Side-chain replacements in an antibody against a Paenibacillus phage protein

The target, a phage protein from Paenibacillus: MSIDGIEELSNSRLNEIKENVRNLENNRSVSFDEMFNSYFMTRFTNFESIDEFFDRSGFNADTEEDFEAIHREELDAYVAKQTKFDSWEEMVGKATEEYIFKLLGF

The starting antibody Fv, numbered sequentially along each chain: VH: EVQLVESGGDLVKPGGSLKLSCAASGFISDLASMSWVRQTPDKRLEWVATIDLDGSSTYYPDSVKGRFTISRDNAKNTLYLQMSSLKSEDSAMYYCARGDLVLLSDGDYWGQGTLVTVSA VL: DIVMTQSPSSLTVTAGEKVTMSCTSSQSHGGFRTIYLPLTWYQQKPGQPPKVLIYWNLLRYSGVPDRFTGSGSGTDFTLTISSVQAEDLAVYYCQNAHGGTFTFGGGTKLELK

Here is the predicted structure of the unmutated complex.
């Protein structure tokens, strides 16, 4: 991001970025829907949404307990089959990186 | 490359005052927050103060609020910590640190520290 | 006020072993299908200031080997070293940014044989 000669646009953009960072630091967790947005899902997976990803998986992921009970090796195998990643951890990491870059205006 | 050098640490009596400085050299982004973090003799890390990139906001934990004041002079690339009403619990190595919360630039930098000892 | 509790306080392992250390928050950070981001892991080698290893909970800082992995949500956050190397001798700290404040864990000292 480079803005030459227009200080007011730069200040408005910087204030937006500052506020976005503060929101994360105020104990705000990011939902899967925000993290795994449509742009990410269509670029890196065979699905249009994270809900479709889980709906097609056959996993029982309706509650936190059900999600935590998913066998890690089976989830990683599904990720490897349906996405460009080798594991759930890799997929989450890439989505996080993309989200942070977008939030900072990159 | 960015280099941070702290100074002003000293031996002081309880109730005394000190002003710490942190001189930065090299590239500094105006988007970086700056902080003071201290490490006590038992190796615990404690956050002491943060100042936003333009100096508009400052933040402190309850343990130092009202006694410490962080400030910055961006024209001189210098960060300050004014400490007053010092207590023995304030004895620590004081680091200045650049928080890279906004830009993914080279280095989240910490200086080498300056030692503050508060002793009767 | 949030308290970050690290465990174990120290551990001794041989090179090549997998190590896992934890950082537990006194307050839950997020709910079902969420990711908590403002958590940082630092490495402090003897005689040096701390250095960032993992930022935004999950991202390795530039130059950090891929054997280091951050994970966790809710109250429990984990740093894993998949195959410990001799240069990993250090104290590891977590840091939580919450409500305009920053809180460090007490540290985990890693020693090698």
């Amino acid at each position: 991001m480079s803005i030459d000669g227009i200080e007011e646009l730069s200040n408005s953009r910087l204030n937006e970025i500052k506020e976005n960072v503060r929101n994360l630091e105020n104990n705000r967790s990011v939902s899967f829907d925000e993290m795994f947005n449509s742009y990410f899902m269509t670029r890196f997976t065979n699905f249009e949404s994270i809900d479709e990803f889980f709906d097609r998986s056959g996993f029982n992921a309706d509650t936190e307990e059900d999600f935590e009970a998913i066998h890690r090796e089976e989830l990683d195998a599904y990720v490897a089959k349906q996405t460009k990643f080798d594991s759930w951890e890799e997929m989450v990491g890439k989505a996080t990186e993309e989200y942070i870059f977008k939030l900072l205006g990159f | 490359e960015v280099q941070l050098v702290e100074s002003g640490g000293d031996l002081v009596k309880p109730g005394g005052s000190l002003k710490l400085s942190c001189a930065a050299s090299g590239f500094i982004s105006d988007l970086a927050s700056m902080s003071w973090v201290r490490q006590t003799p038992d190796k615990r890390l404690e956050w002491v103060a943060t100042i936003d990139l333009d100096g508009s906001s400052t933040y402190y934990p309850d343990s130092v609020k009202g006694r410490f004041t962080i400030s910055r002079d961006n024209a001189k690339n210098t960060l300050y910590l004014q400490m007053s009403s010092l207590k023995s619990e304030d004895s620590a190595m004081y680091y200045c640190a650049r928080g890279d919360l906004v830009l993914l630039s080279d280095g989240d930098y910490w200086g080498q520290g300056t030692l503050v000892t508060v002793s009767a | 006020d949030i308290v970050m509790t690290q465990s174990p306080s120290s551990l001794t392992v041989t090179a090549g072993e997998k190590v896992t250390m934890s950082c537990t928050s006194s307050q839950s950070h997020g709910g079902f299908r969420t990711i908590y981001l403002p958590l940082t892991w630092y490495q402090q080698k003897p005689g040096q200031p701390p250095k960032v290893l993992i930022y935004w909970n999950l991202l390795r800082y530039s130059g950090v080997p891929d054997r280091f992995t951050g994970s966790g949500s809710g109250t429990d956050f984990t740093l894993t070293i998949s195959s410990v190397q001799a240069e990993d001798l250090a104290v590891y700290y977590c840091q939580n940014a919450h409500g305009g404040t920053f809180t460090f864990g007490g540290g985990t000292k890693l020693e090698l044989k």

All structures and binding effects described here were inferred by computation, not observed.

When light A97Y was introduced into the starting antibody, the initial working design, predicted binding declined. Light Ala97 had no stable contact, whereas the tyrosine lay against target Glu25. A large ring may be poorly suited to that charged surface, despite the added contact.

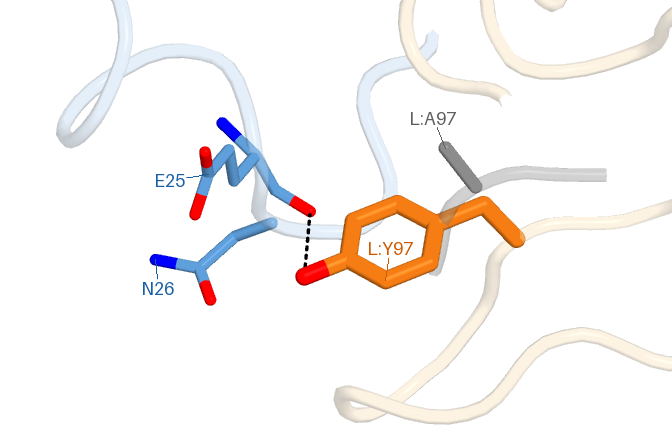
Light A97Y near target Glu25 and Asn26, with the old side chain gray, the new one orange and target residues blue. Dashes in these pictures mark polar contacts in a single prediction; some don't hold up in repeat predictions, and the text doesn't count them.

Once light L37N was made, the antibody was expected to grip the target more loosely than the working design. Light Leu37 had rested on target Thr96; asparagine found no lasting partner, and the antibody shifted. A polar amide was probably a poor substitute for a hydrophobic side chain here.

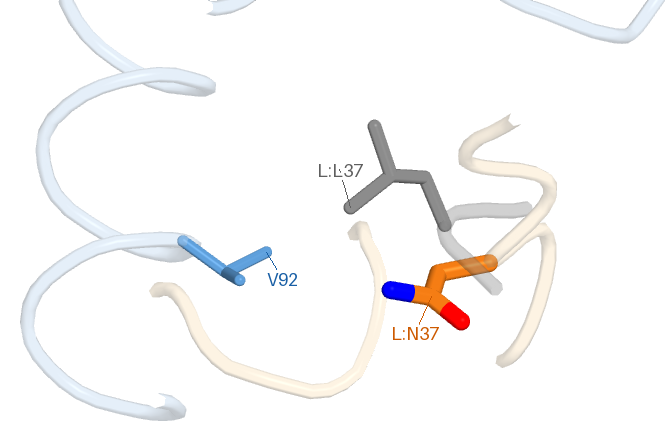
Light L37N near target Val92, with the old antibody overlaid on the new pose.

In comparison to the working design, the antibody carrying light L37K and L59H showed a large loss of predicted affinity. The leucines had touched target Thr96 and Glu97, respectively, and without them no binding arrangement could be modelled reliably. Losing both nonpolar side chains may explain this, though their shares cannot be separated.

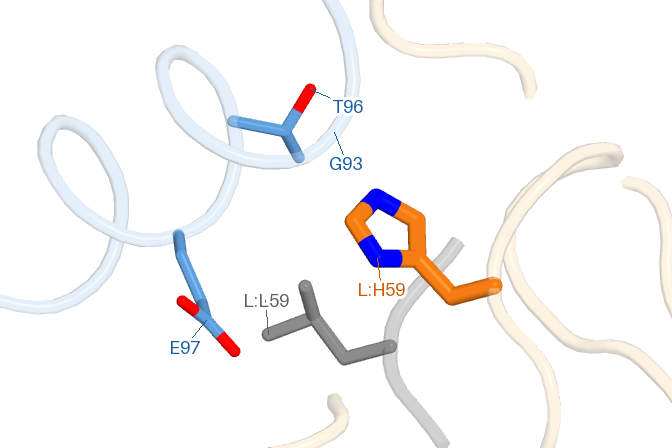
Light L59H with target Gly93, Thr96 and Glu97.

With light I35P and P38G, the modelled hold on the target was essentially unchanged. Proline preserved light Ile35's backbone hydrogen bond to target Val30 and its contacts with target Phe32 and Met35, while trading Val92 for Val30 packing. Light Gly38 grazed target Arg28, where proline had made no stable contact. Neither replacement was kept.

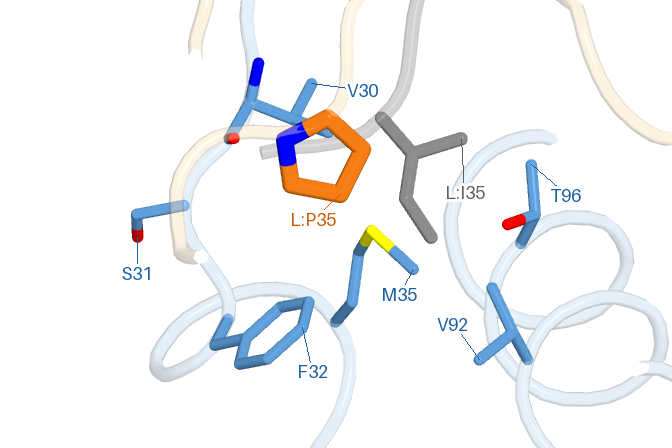
Light I35P with target Val30, Phe32, Met35 and Val92.

Heavy D52Y with light R33K left predicted affinity about where it was. Heavy Asp52 lost its salt bridge to target Arg22, and light Lys33 kept the arginine's backbone bond to target Phe32 but not its bridge to target Asp51. In the shifted pose, a new bridge from heavy Arg98 to target Asp4 may have compensated. The working design stood.

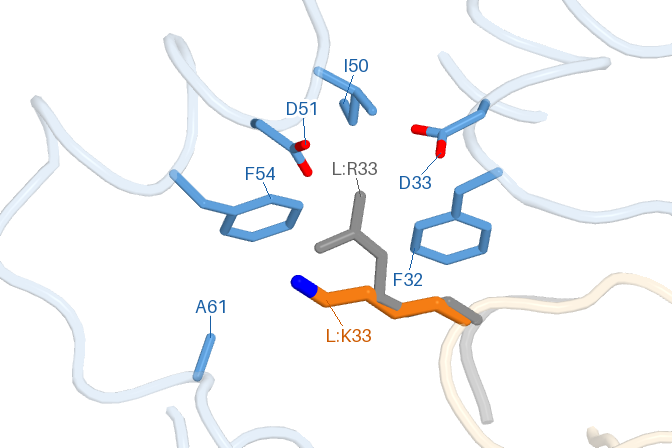
Light R33K with target Phe32, Asp51 and Phe54.

Bearing heavy L31Y and light Y36W, the antibody was computed to bind less strongly. Heavy position 31, previously without a partner, reached target Leu14, and light position 36 went from brushing target Arg28 and Ser29 to pressing against them. The pose moved, so the larger rings may have gained contact at the expense of overall fit.

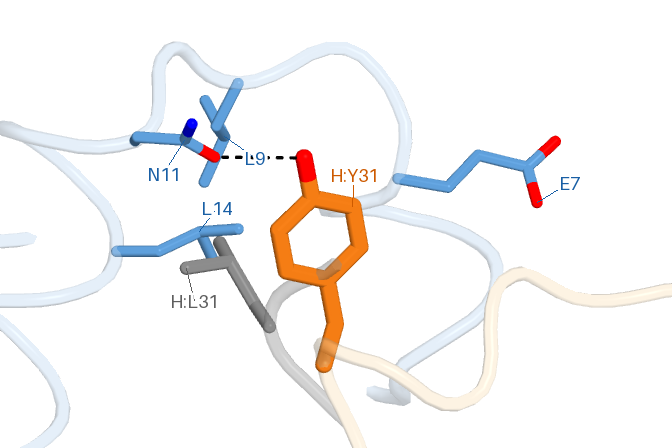
Heavy L31Y with target Glu7, Leu9, Asn11 and Leu14.

When heavy L103P was introduced, predicted binding held roughly steady. A glancing contact with target Phe106 became an equally faint one with target Phe101, suggesting that this side chain contributed little. The bridge from heavy Asp52 to target Arg22 also disappeared without evident cost. The proline was not adopted.

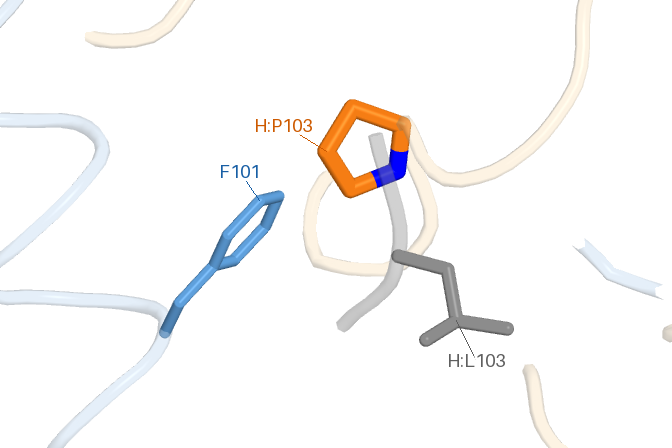
Heavy L103P near target Phe101, with the old antibody overlaid on the new pose.

Once light H29V was made, the expected grip was looser than the working design's. Neither histidine nor valine touched the target consistently. Heavy Asp52 again lost target Arg22, but that had been tolerated before, so the contacts leave this decline unexplained.

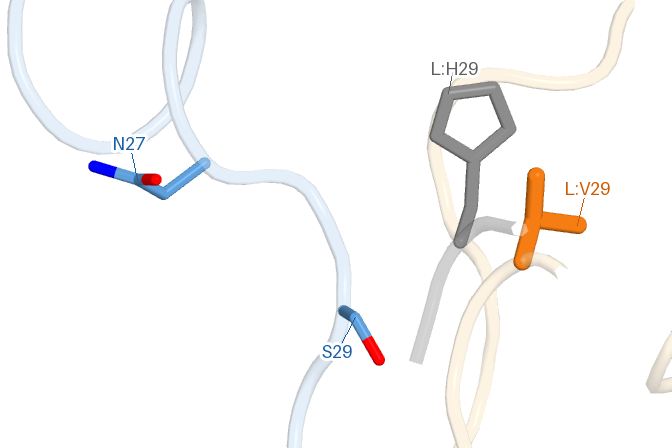
Light H29V near target Asn27 and Ser29.

Compared with the working design, the antibody carrying heavy L53D and light G30L showed a large loss of computed affinity. Heavy position 53 gave up a faint contact with target Lys18, and aspartate formed no salt bridge in return. Light Leu30 reached target Val92, which glycine had not, but the pose shifted and light Leu59 left target Glu97. Replacing a flexible glycine may have distorted the loop, though either replacement could be responsible.

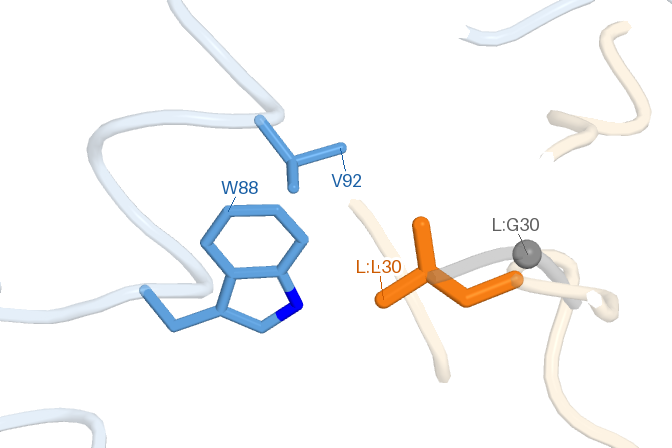
Light G30L near target Trp88 and Val92, with the old antibody overlaid on the new pose.

With heavy G107S and light P38G, the predicted hold tightened, and this became the working design. Heavy position 107 had no stable contact before or after, and light Gly38 only skimmed target Arg28. The antibody resettled, bringing heavy Leu31 against target Ile3 and Leu9, and heavy Asp54 against target Lys18. The benefit was probably indirect, through loop shape. Light P38G had brought no gain alongside I35P, and neither replacement was tested alone.

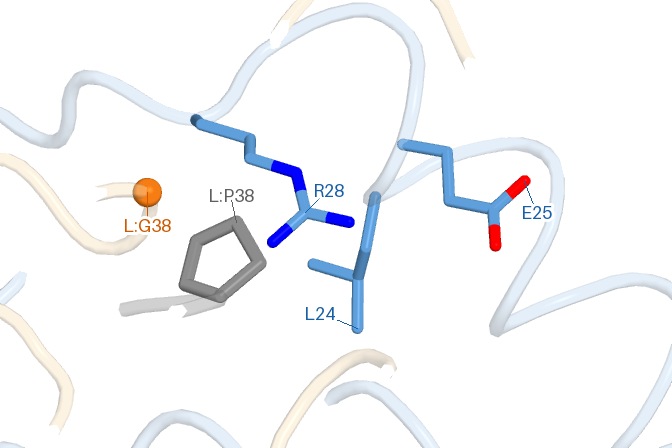
Light P38G with target Leu24, Glu25 and Arg28.

Light T34Y together with G38W weakened predicted affinity. The tyrosine added target Ser29 to the threonine's contacts with Val30 and Ser31. Tryptophan, far larger than glycine, met target Leu24, Asn26 and Asn27 and hydrogen-bonded to the Arg28 backbone. However, heavy Leu104 lost its own bond to target Arg28, and heavy Leu31 left target Leu9, suggesting that light-chain bulk displaced the heavy chain.

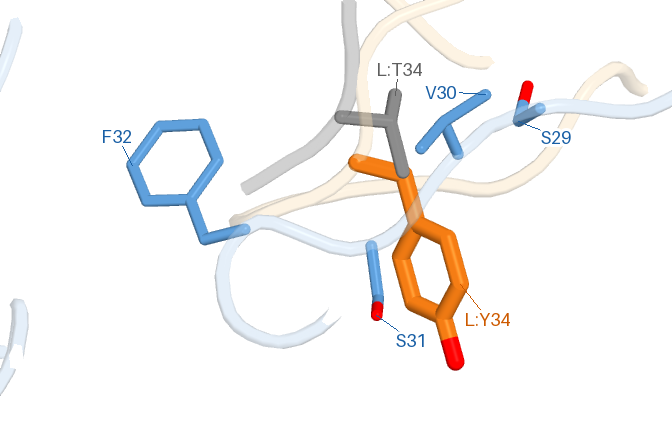
Light T34Y with target Ser29, Val30, Ser31 and Phe32.

Bearing light L37F, the antibody was modelled to bind with about the same strength. In the working design, light Leu37 now made a backbone hydrogen bond with target Arg28 and nestled against target Val30 and Ile100. Phenylalanine kept these and added packing against target Arg28 and Ser29. The site apparently accepted a larger hydrophobic group without rewarding it, and leucine stayed.

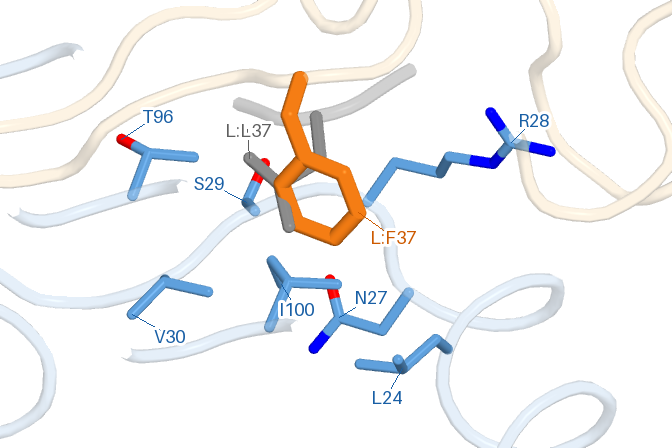
Light L37F with target Arg28, Ser29, Val30 and Ile100.

When heavy D52S and light L37N were introduced, predicted binding declined. Serine gave up heavy Asp52's salt bridges to target Lys18 and Arg22. Asparagine retained the backbone bond to target Arg28 but lost target Val30 and Ile100. Light L37N had been unfavorable alone, so the cost of the missing bridges remained uncertain.

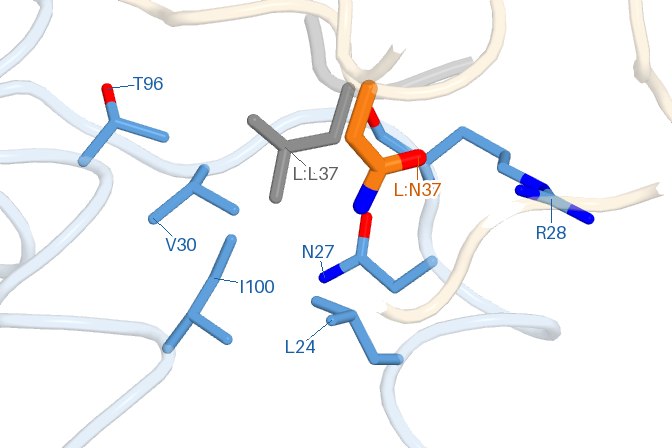
Light L37N with target Arg28, Val30 and Ile100.

Once heavy D100E was made, the antibody was expected to grip more tightly, and it became the working design. Heavy Asp100 had lain against target Ser2 and Ile3. Glutamate, one methylene longer, formed a salt bridge with target Arg28, although it also approached the like-charged target Glu25. As the pose shifted, heavy Asp30 bridged to target Lys18 in place of heavy Asp52, and heavy Phe27 met target Ile3. The extra reach plausibly allowed a better charge pairing that outweighed the repulsion.

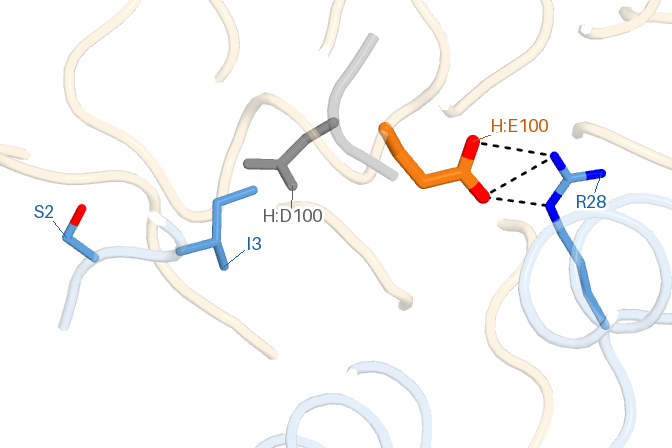
Heavy D100E with target Ser2, Ile3 and Arg28.

In comparison to this working design, the antibody carrying light L37N showed a loss of predicted affinity. The backbone bond to target Arg28 survived, but the leucine's contacts with target Val30, Met35 and Thr96 vanished. With no accompanying replacement, this pointed to the value of nonpolar packing at this position.

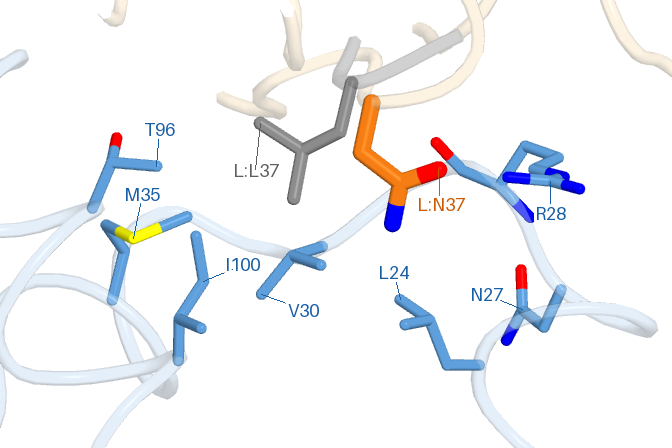
Light L37N with target Arg28, Val30, Met35 and Thr96.

With heavy E100D and light L37N, the computed hold loosened. The shorter acid lost its bridge to target Arg28 and lay by target Ser2, while asparagine again abandoned target Val30, Met35 and Thr96. Both losses agreed with the earlier single replacements.

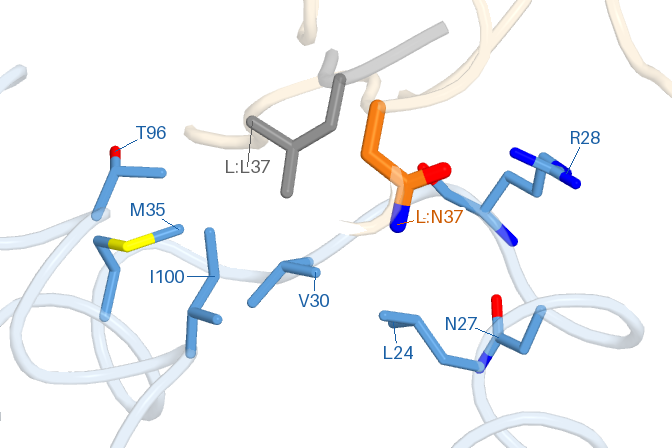
Light L37N with target Arg28, Val30, Met35 and Thr96.

Heavy E100D paired with light G38Y weakened modelled affinity. Aspartate exchanged the bridge to target Arg28 for a hydrogen bond to the target Ile3 backbone. Tyrosine, unlike glycine, hydrogen-bonded to target Glu25, but heavy Ser33 lost its bonds to that residue as the pose moved. The new bonds apparently did not repay those lost, though the reversion alone might account for the result.

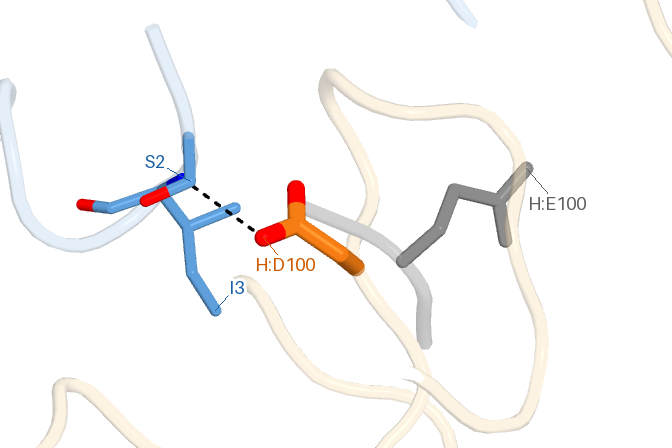
Heavy E100D near target Ser2 and Ile3, with the old antibody overlaid on the new pose.

Bearing heavy L53F and light G38D, the antibody was predicted to bind less strongly. Phenylalanine lay along target Lys18 and Arg22, as leucine had. Aspartate turned glycine's faint contact with target Arg28 into packing and a backbone hydrogen bond, but heavy Glu100 lost its bridge to that arginine in the shifted pose. Competition for Arg28 is one possible reason, although neither replacement was isolated.

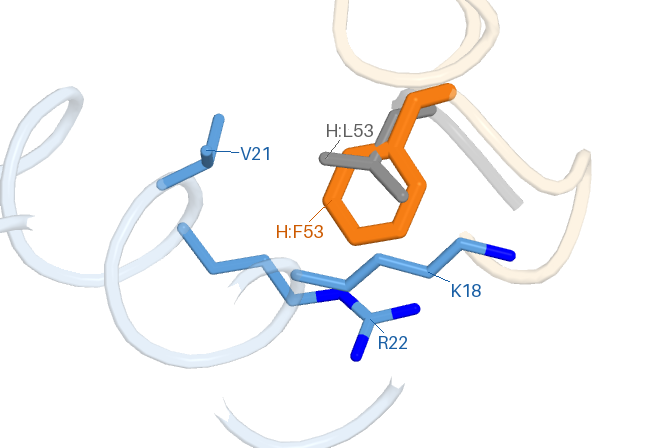
Heavy L53F near target Lys18, Val21 and Arg22, with the old antibody overlaid on the new pose.

The best design overall carried heavy D100E, heavy G107S and light P38G. It had a confidently modelled interface and was predicted to bind far better than the starting antibody.

Its sequence: VH: EVQLVESGGDLVKPGGSLKLSCAASGFISDLASMSWVRQTPDKRLEWVATIDLDGSSTYYPDSVKGRFTISRDNAKNTLYLQMSSLKSEDSAMYYCARGELVLLSDSDYWGQGTLVTVSA VL: DIVMTQSPSSLTVTAGEKVTMSCTSSQSHGGFRTIYLGLTWYQQKPGQPPKVLIYWNLLRYSGVPDRFTGSGSGTDFTLTISSVQAEDLAVYYCQNAHGGTFTFGGGTKLELK

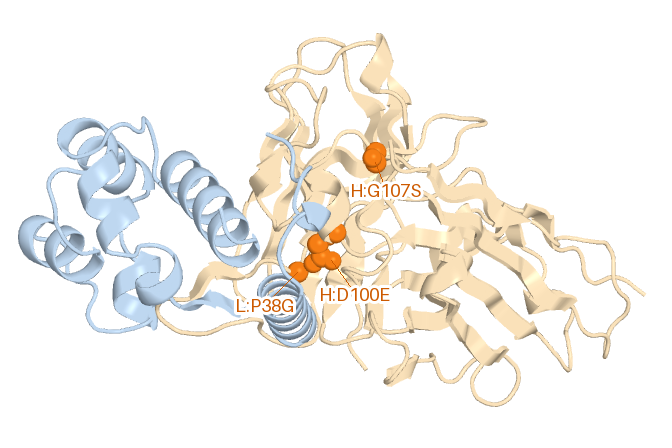
The whole final complex, with the target pale blue, the antibody pale orange and side chains that differ from the start as orange spheres.

For this target, the predictions favor a first light-chain loop that runs along target Arg28 to Phe32, pairing backbone with backbone through light Arg33, Ile35 and Leu37. Light position 37 needs a hydrophobic side chain, leucine or phenylalanine, facing target Val30 and its neighbors. Light Trp56, Leu58 and Leu59 add nonpolar cover over the target helix from Val92 to Ile100.

On the heavy chain, the predictions favor glutamate at position 100, long enough to reach target Arg28. Heavy Asp30, Asp52 and Asp54 complement target Lys18 and Arg22, although the Asp52 bridge sometimes seemed dispensable. They also favor keeping glycine at light position 38 together with serine at heavy 107. The changes to avoid are polar side chains at light 37, valine at light 29 and tyrosine at light 97. Larger residues at light 30 and 38 deserve caution, since in the combinations tried they added local contacts while predicted binding fell.